# Minibinder variants against a DUF1659 protein

The target is a DUF1659 domain-containing protein from Selenomonas ruminantium.

Target sequence: MATRMNPVTKLQIKVVIGTDPKGKDQLACRSYTVSSDLADADVLSIGSKLAALQNYPVHAICRQDDATLAE

Starting minibinder, 80 residues: GEKEIIKLLDKQGISKALQEQILDIFYLMVKFFEPSPKSFREFLINFYEIIAKRIGYDSPKFKKELVKLMLDRAREIWNQ

Modelled complex:
Amino acid sequence: MATRMNPVTKLQIKVVIGTDPKGKDQLACRSYTVSSDLADADVLSIGSKLAALQNYPVHAICRQDDATLAE
Amino acid sequence: GEKEIIKLLDKQGISKALQEQILDIFYLMVKFFEPSPKSFREFLINFYEIIAKRIGYDSPKFKKELVKLMLDRAREIWNQ
């Protein structure tokens, strides 16, 4: 049975900072290490509140998890 | 503590509503962050940048004071 070891979770806030000459949205991403035990709703709540402090349109609030797999 | 953070934000002319948003986010991150001291300081530096852009004011003195006071407050909470 495999388990996750040494998990790392990042909250990512992606915002639209402009458009390139082709009309494609340019994104900026801020990333914060948070507790891996957080529910997705809590990660979204924190991310949404941080995003509300700034004026760029929010593209996405993301959760990224990394871990080593072991038996 | 919190009083010193509030005094600093008041000194910069930050509205009470914005101060409440700033503190709400700070305490949520203290509660839910799983830091080394290094990683929480990195958050505070990025958080400062967001605040500075929002208020249109940035200075090395304001940055140093805010980050220090917030880190000290976080350490107080973690030691309870």

The site spans a target helix bearing Ile46, Lys49, Leu50 and Leu53, a strand bearing Arg30, Tyr32 and Thr33, and the loops that follow each. The binder meets it with helix 2, helix 3 and the loop between them. All structures and binding effects here are computed estimates, untested by experiment.

Each candidate makes two replacements in the reference, meaning the best binder so far, and is compared with it. The starting design is the first reference.

1. Swap in Phe32Leu/Phe43Lys and the binder is predicted to bind much like the reference, which stays. Phe32 rests against target Leu38 and Ile46 and shares a backbone hydrogen bond with target Ser35. Leucine keeps only Leu38 and adds target Asp42. Lys43 still lies against target Tyr32 and gains a hydrogen bond to the Thr33 backbone, so gains and losses may cancel.

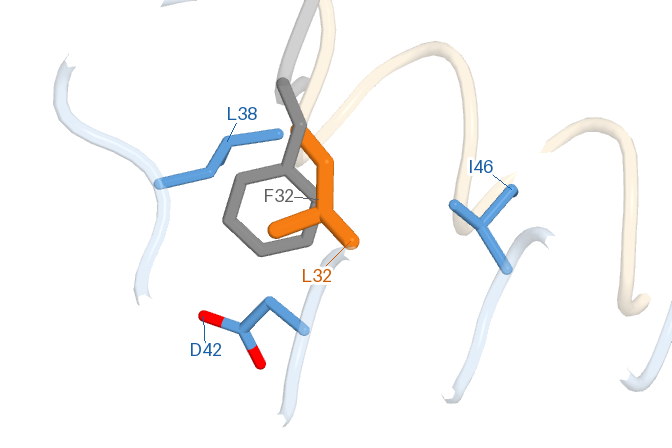
Phe32Leu near target Leu38, Asp42 and Ile46, with the old side chain gray, the new one orange and target residues blue. In every panel, a dashed line is a polar contact in that particular model; only those that persist from model to model count as bonds in the text.

2. Glu34Arg/Phe43Leu is evaluated for its effect on binding, and the prediction is unfavorable. In the reference, which is kept, Glu34 touches target Ser35 and Phe43 meets target Tyr32. The candidate cannot be placed reliably on the target, so its contacts offer no explanation.

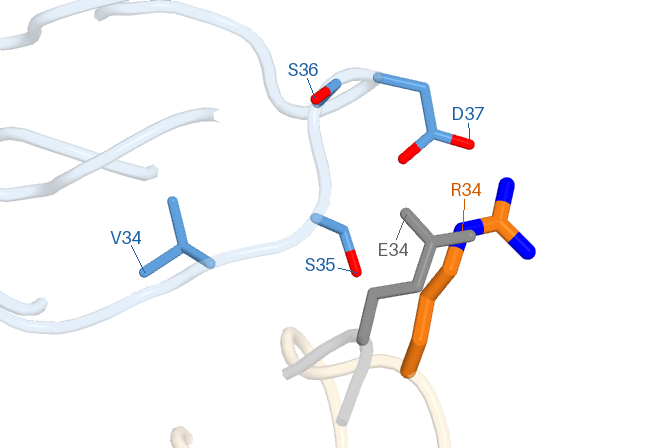
Glu34Arg beside target Val34, Ser35, Ser36 and Asp37.

3. Variant Glu34Asp/Ser36Glu gives predicted affinity on a par with the reference and is not carried forward. Shortening the acid at binder position 34 trades packing on target Ser35 for glancing contact with Thr33, Val34 and Ser35. Binder position 36 makes no lasting contact as either serine or glutamate, which fits the neutral result.

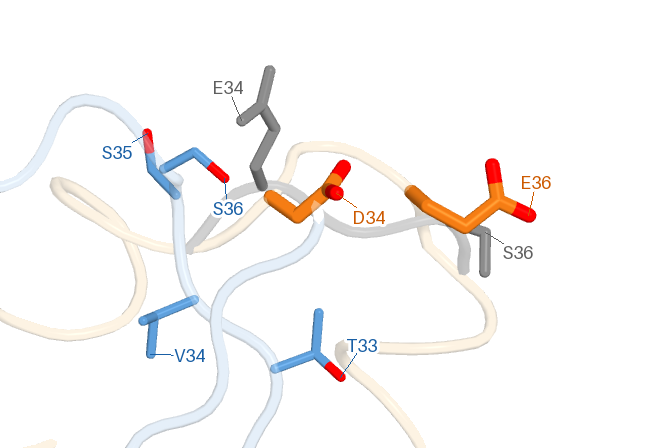
Glu34Asp/Ser36Glu with target Thr33, Val34, Ser35 and Ser36.

4. Asp24Thr/Phe32Arg leaves predicted affinity as is, and the reference stands. Thr24 touches target Lys49 but cannot form the salt bridge that aspartate makes. Arg32 retains target Leu38 while giving up Ile46 and the backbone bond to Ser35. The contacts do not show why these losses cost so little.

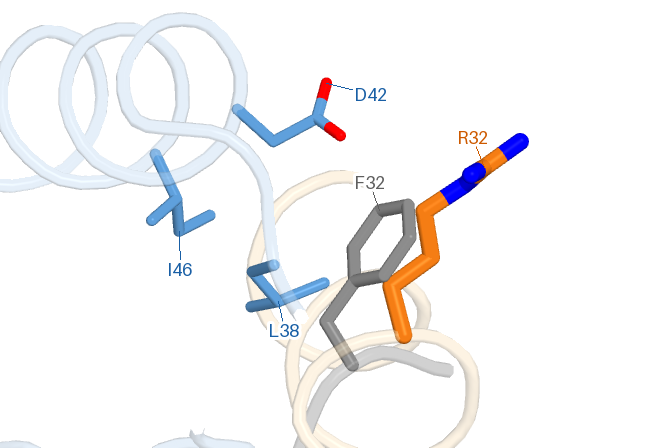
Phe32Arg with target Leu38, Asp42 and Ile46.

5. With the reference as the baseline, Leu28Val/Glu34Gln keeps modeled affinity level and is not adopted. Leu28 leans on target Lys49, whereas the shorter valine meets target Ile46. Gln34 only grazes target Ser35, where glutamate packs, and binder Phe43 picks up target Leu50. This looks like an even exchange of packing.

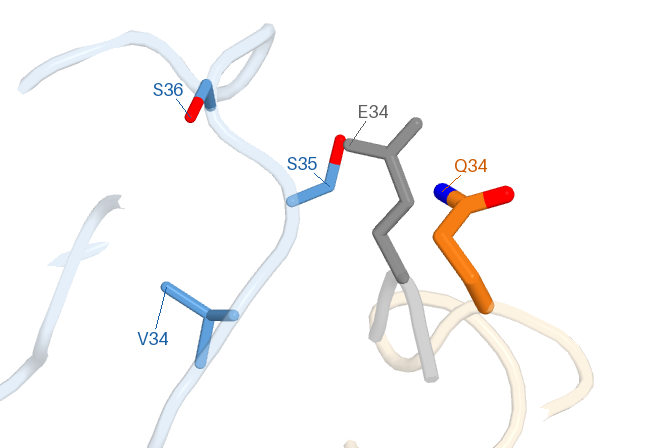
Glu34Gln near target Val34, Ser35 and Ser36.

6. The Met29Ile/Phe43Tyr variant is predicted to bind worse and is dropped. In the reference, Met29 sits against target Val34 and Phe43 against target Tyr32. A branched isoleucine or an added hydroxyl might fit poorly there, but no dependable model of the complex emerges to test either idea.

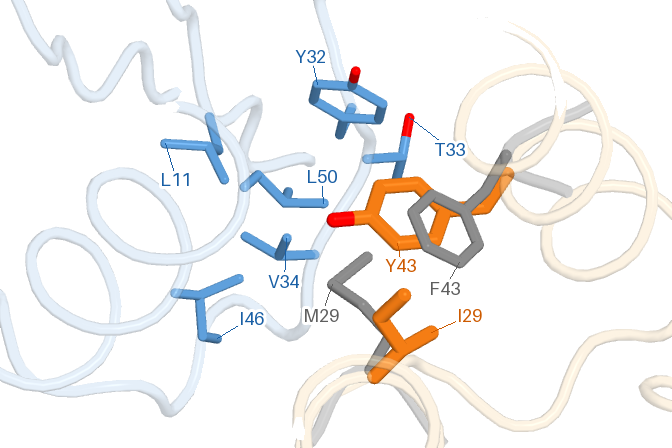
Met29Ile/Phe43Tyr among target Leu11, Tyr32, Thr33, Val34, Ile46 and Leu50.

7. Swap in Leu28Asp/Glu34Asp and the design ends up a stronger binder in the prediction. Where Leu28 simply touches target Lys49, Asp28 forms a salt bridge with it and also contacts target Ile46. Binder Asp24, one turn away on helix 2, now packs against the same lysine, giving its positive charge two acidic partners. Asp34 only brushes the target, as in candidate 3, so the new bridge is the likelier cause, though it is not tested alone. This candidate becomes the reference.

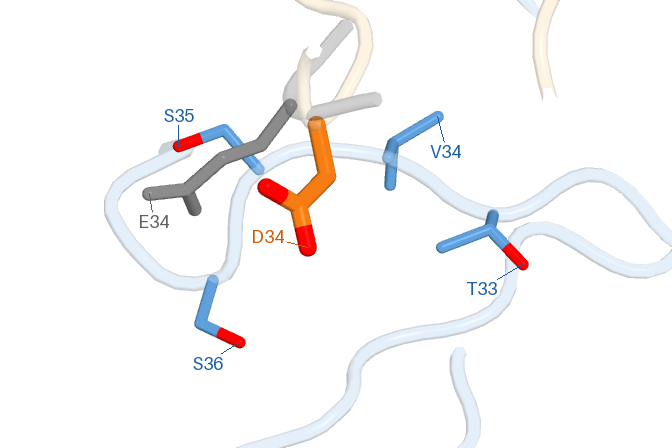
Glu34Asp alongside target Thr33, Val34, Ser35 and Ser36.

8. For Ile25Glu/Ile50Phe, the computed effect on binding is strongly unfavorable, and the reference holds. Ile25 nestles among target Lys49, Leu50 and Leu53, and Ile50 also meets Leu53. A charge against these leucines could be costly, as could a bulky ring, but the candidate's placement is too uncertain to tell.

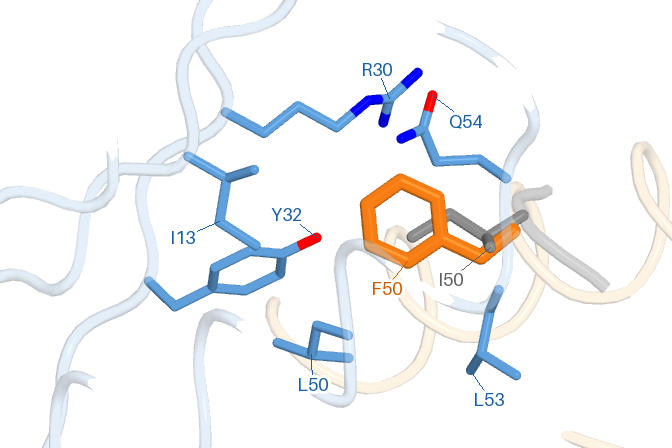
Ile50Phe among target Ile13, Arg30, Tyr32, Leu50, Leu53 and Gln54.

9. Variant Asp24Met/Lys53Arg shows a large loss of predicted affinity and is set aside. Met24 stays against target Lys49 without the salt bridge. Binder Lys53 has no consistent partner, while Arg53 packs and hydrogen bonds with target Tyr56. The lost bridge may matter, but candidate 4 tolerates its removal, so that alone does not explain the drop.

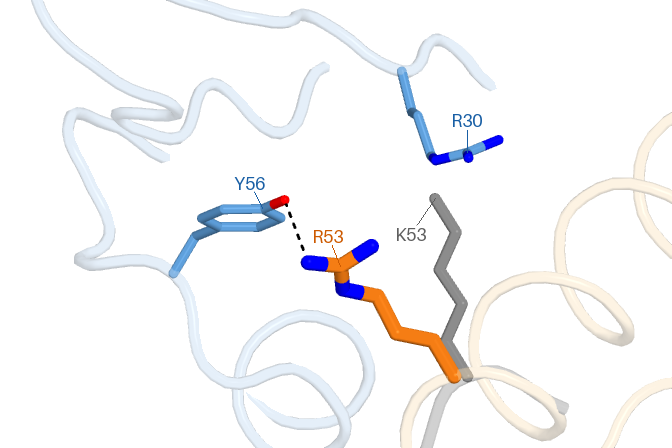
Lys53Arg with target Arg30 and Tyr56.

10. Asn46Leu/Arg54Ser sharply weakens expected affinity, so neither replacement is kept. In the current reference, Asn46 on helix 3 both touches and hydrogen bonds to target Tyr32, and nonpolar leucine preserves only the touch. Ser54 bonds to the backbone of target Leu53 as arginine does, but binder Phe47 loses contact with that leucine. Either loss could contribute.

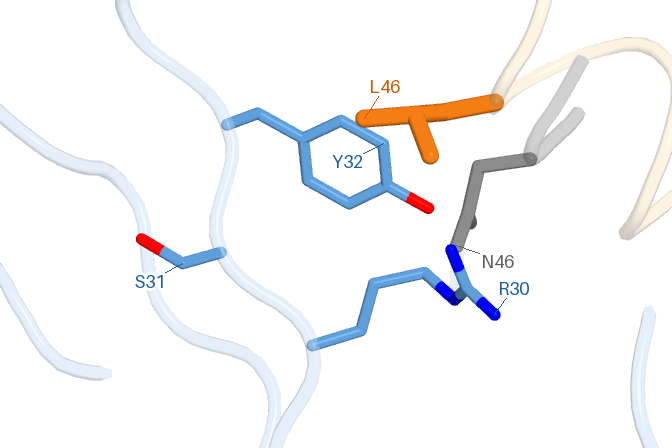
Asn46Leu beside target Arg30, Ser31 and Tyr32.

11. Relative to the reference, Ile25Ala/Phe47Leu lowers predicted affinity and is not retained. Of the target residues that Ile25 covers, Lys49, Leu50 and Leu53, alanine reaches only Leu50. Phe47 covers both leucines, whereas Leu47 just skims Leu53. Binder Met29 and Phe43 gain contact with target Leu50, and Asp28 with target Lys49, apparently too little to make up for two smaller hydrophobic side chains.

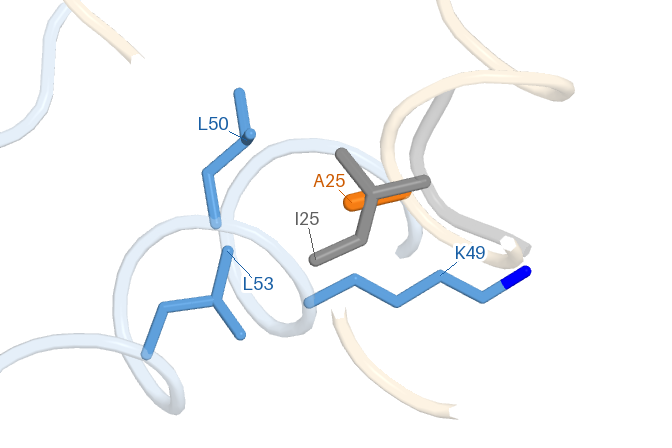
Ile25Ala facing target Lys49, Leu50 and Leu53.

12. The Asn46Asp/Ile50Val variant is predicted to bind better and becomes the reference. Aspartate has nearly the shape of asparagine and keeps the packing and hydrogen bond with target Tyr32, while its charge adds a salt bridge to target Arg30. Val50 holds the isoleucine's contact with target Leu53 and also touches Arg30. The charge pair is a plausible cause, although the two replacements are not separated.

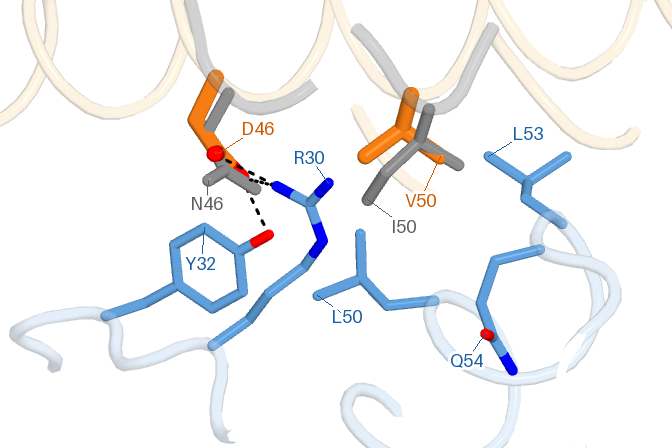
Asn46Asp/Ile50Val with target Arg30, Tyr32, Leu50, Leu53 and Gln54.

13. Swap in Phe32His/Arg54Leu and the result is a much weaker predicted binder. In the reference, which remains, Phe32 lies against target Leu38 and Asp42 and makes a backbone bond with Ser35, while Arg54 bonds to the backbone of target Leu53. Histidine is more polar than phenylalanine, and a leucine side chain cannot hydrogen bond. Without a trustworthy bound arrangement, however, the cause stays open.

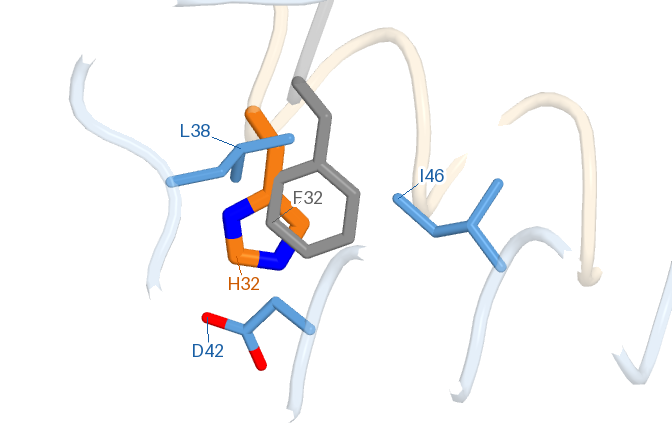
Phe32His near target Leu38, Asp42 and Ile46.

14. Leu18Tyr/Phe33His is assessed for binding, and the computed call is unfavorable. Leu18 hardly reaches target Leu53, while tyrosine packs against it and bonds to its backbone. In the binder loop, His33 exchanges phenylalanine's packing on target Thr33 for a hydrogen bond to that residue's backbone. The new bonds may not repay the cost of stripping water from polar groups. The reference is unchanged.

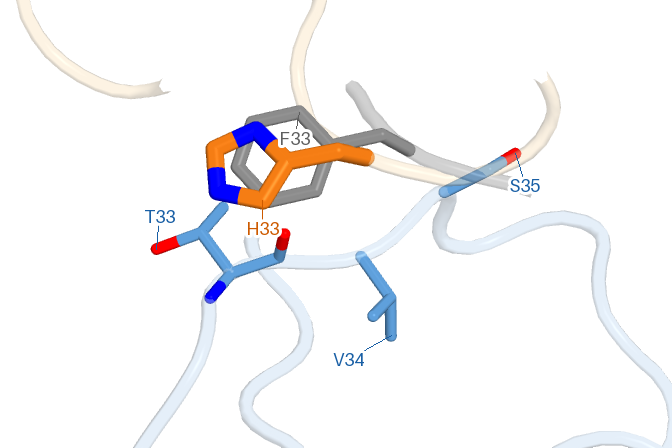
Phe33His beside target Thr33, Val34 and Ser35.

15. Variant Asp24Trp/Asp28Glu brings a steep fall in predicted affinity and is discarded. Trp24 still touches target Lys49 and Glu28 still touches target Ile46, but both salt bridges to the lysine disappear, a likely reason for the fall. Glutamate keeps the charge yet misses the bridge, suggesting that its extra length or the neighboring tryptophan spoils the geometry.

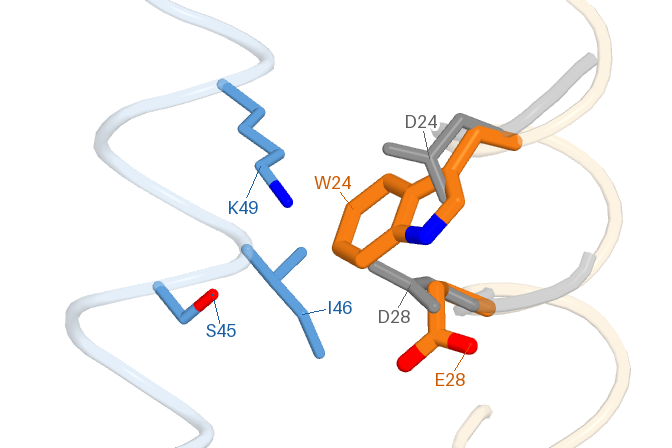
Asp24Trp/Asp28Glu facing target Ser45, Ile46 and Lys49.

16. Phe33Met/Arg54Pro leaves modeled affinity about where it is, and the reference stays. Met33 trades packing on target Thr33 for faint contact along Thr33, Val34 and Ser35. Pro54 loses arginine's hydrogen bond to the target Leu53 backbone and scarcely meets that residue. The bond therefore seems dispensable, at least in this pairing.

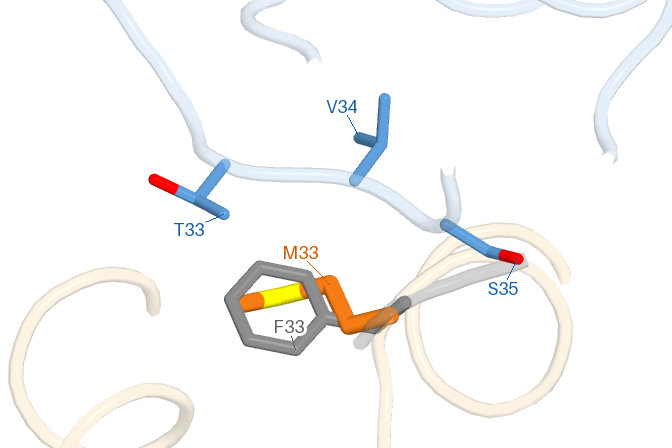
Phe33Met with target Thr33, Val34 and Ser35.

17. Against the reference, Phe43Tyr/Arg54Ala greatly lowers computed affinity and is not taken forward. Tyr43 stays on target Tyr32 and adds hydrogen bonds to Thr33, while Ala54 loses the bond to the target Leu53 backbone. The binder shifts, lifting Phe33 off target Thr33 and ending the packing of Asp46 on target Tyr32. The new bonds may come at the expense of the wider fit.

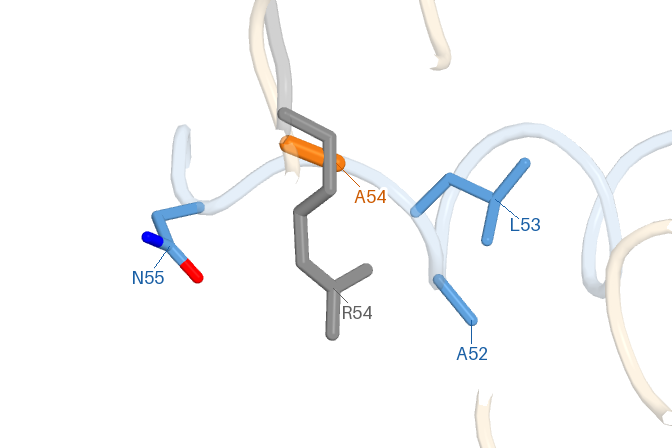
Arg54Ala near target Ala52, Leu53 and Asn55.

18. The Phe43Ser/Val50Ile variant is predicted to bind far better, and both replacements are kept. Ser43 maintains contact with target Tyr32 despite its small size. Binder Phe33 leaves target Thr33 and settles against Leu11, Tyr32 and Val34, perhaps using room vacated by the ring at position 43. Restoring Ile50 adds target Gln54 to valine's contacts with Arg30 and Leu53. Both changes may improve packing, and their shares are unresolved.

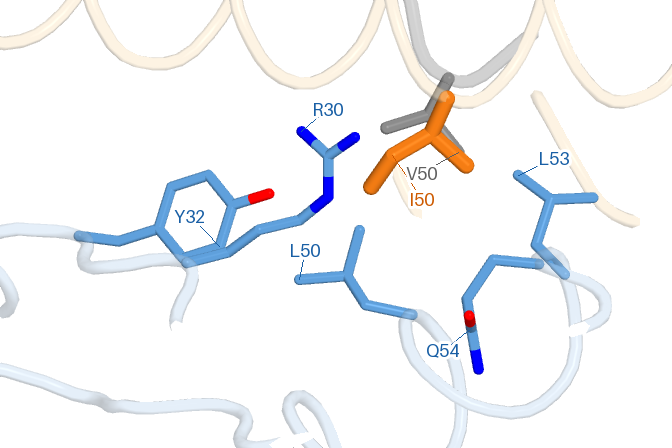
Val50Ile among target Arg30, Tyr32, Leu50, Leu53 and Gln54.

Candidate 18 is the best design overall. It differs from the start by Leu28Asp/Glu34Asp/Phe43Ser/Asn46Asp, is predicted to bind far better than that design, and has a confidently modeled interface.

Final sequence: GEKEIIKLLDKQGISKALQEQILDIFYDMVKFFDPSPKSFRESLIDFYEIIAKRIGYDSPKFKKELVKLMLDRAREIWNQ

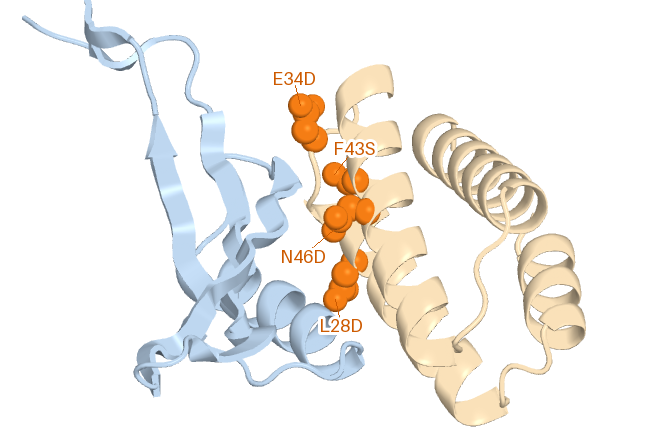
The final complex, with the target pale blue, the binder pale orange and side chains that differ from the start as orange spheres.

The predictions favor a hydrophobic center flanked by acids. Binder Ile25, Phe47 and Ile50 cover the patch formed by target Leu50 and Leu53, which appears to suit substantial nonpolar side chains. On one side, Asp24 and Asp28 pair with target Lys49. On the other, Asp46 pairs with target Arg30 and hydrogen bonds to Tyr32.

Around the binder loop, the favored combination is a small serine at position 43 with Phe33 packed against target Leu11, Tyr32, Val34 and Ile46. Binder Phe32 and Asp34 add backbone hydrogen bonds to target Ser35 and Thr33, respectively, although position 32 also tolerates leucine or arginine in the pairs tried.

What to avoid is less certain, because every replacement comes with a partner. The predictions disfavor candidates that charge Ile25, shrink it together with Phe47, remove both bridges to target Lys49, or carry methionine or tryptophan at binder position 24, or leucine or tyrosine at 43. Arg54 is the safer choice at its position, since serine, leucine and alanine all accompany large predicted losses, though proline does not. Extra hydrogen bonds alone are a poor guide, as several candidates gain them and are still predicted to bind worse.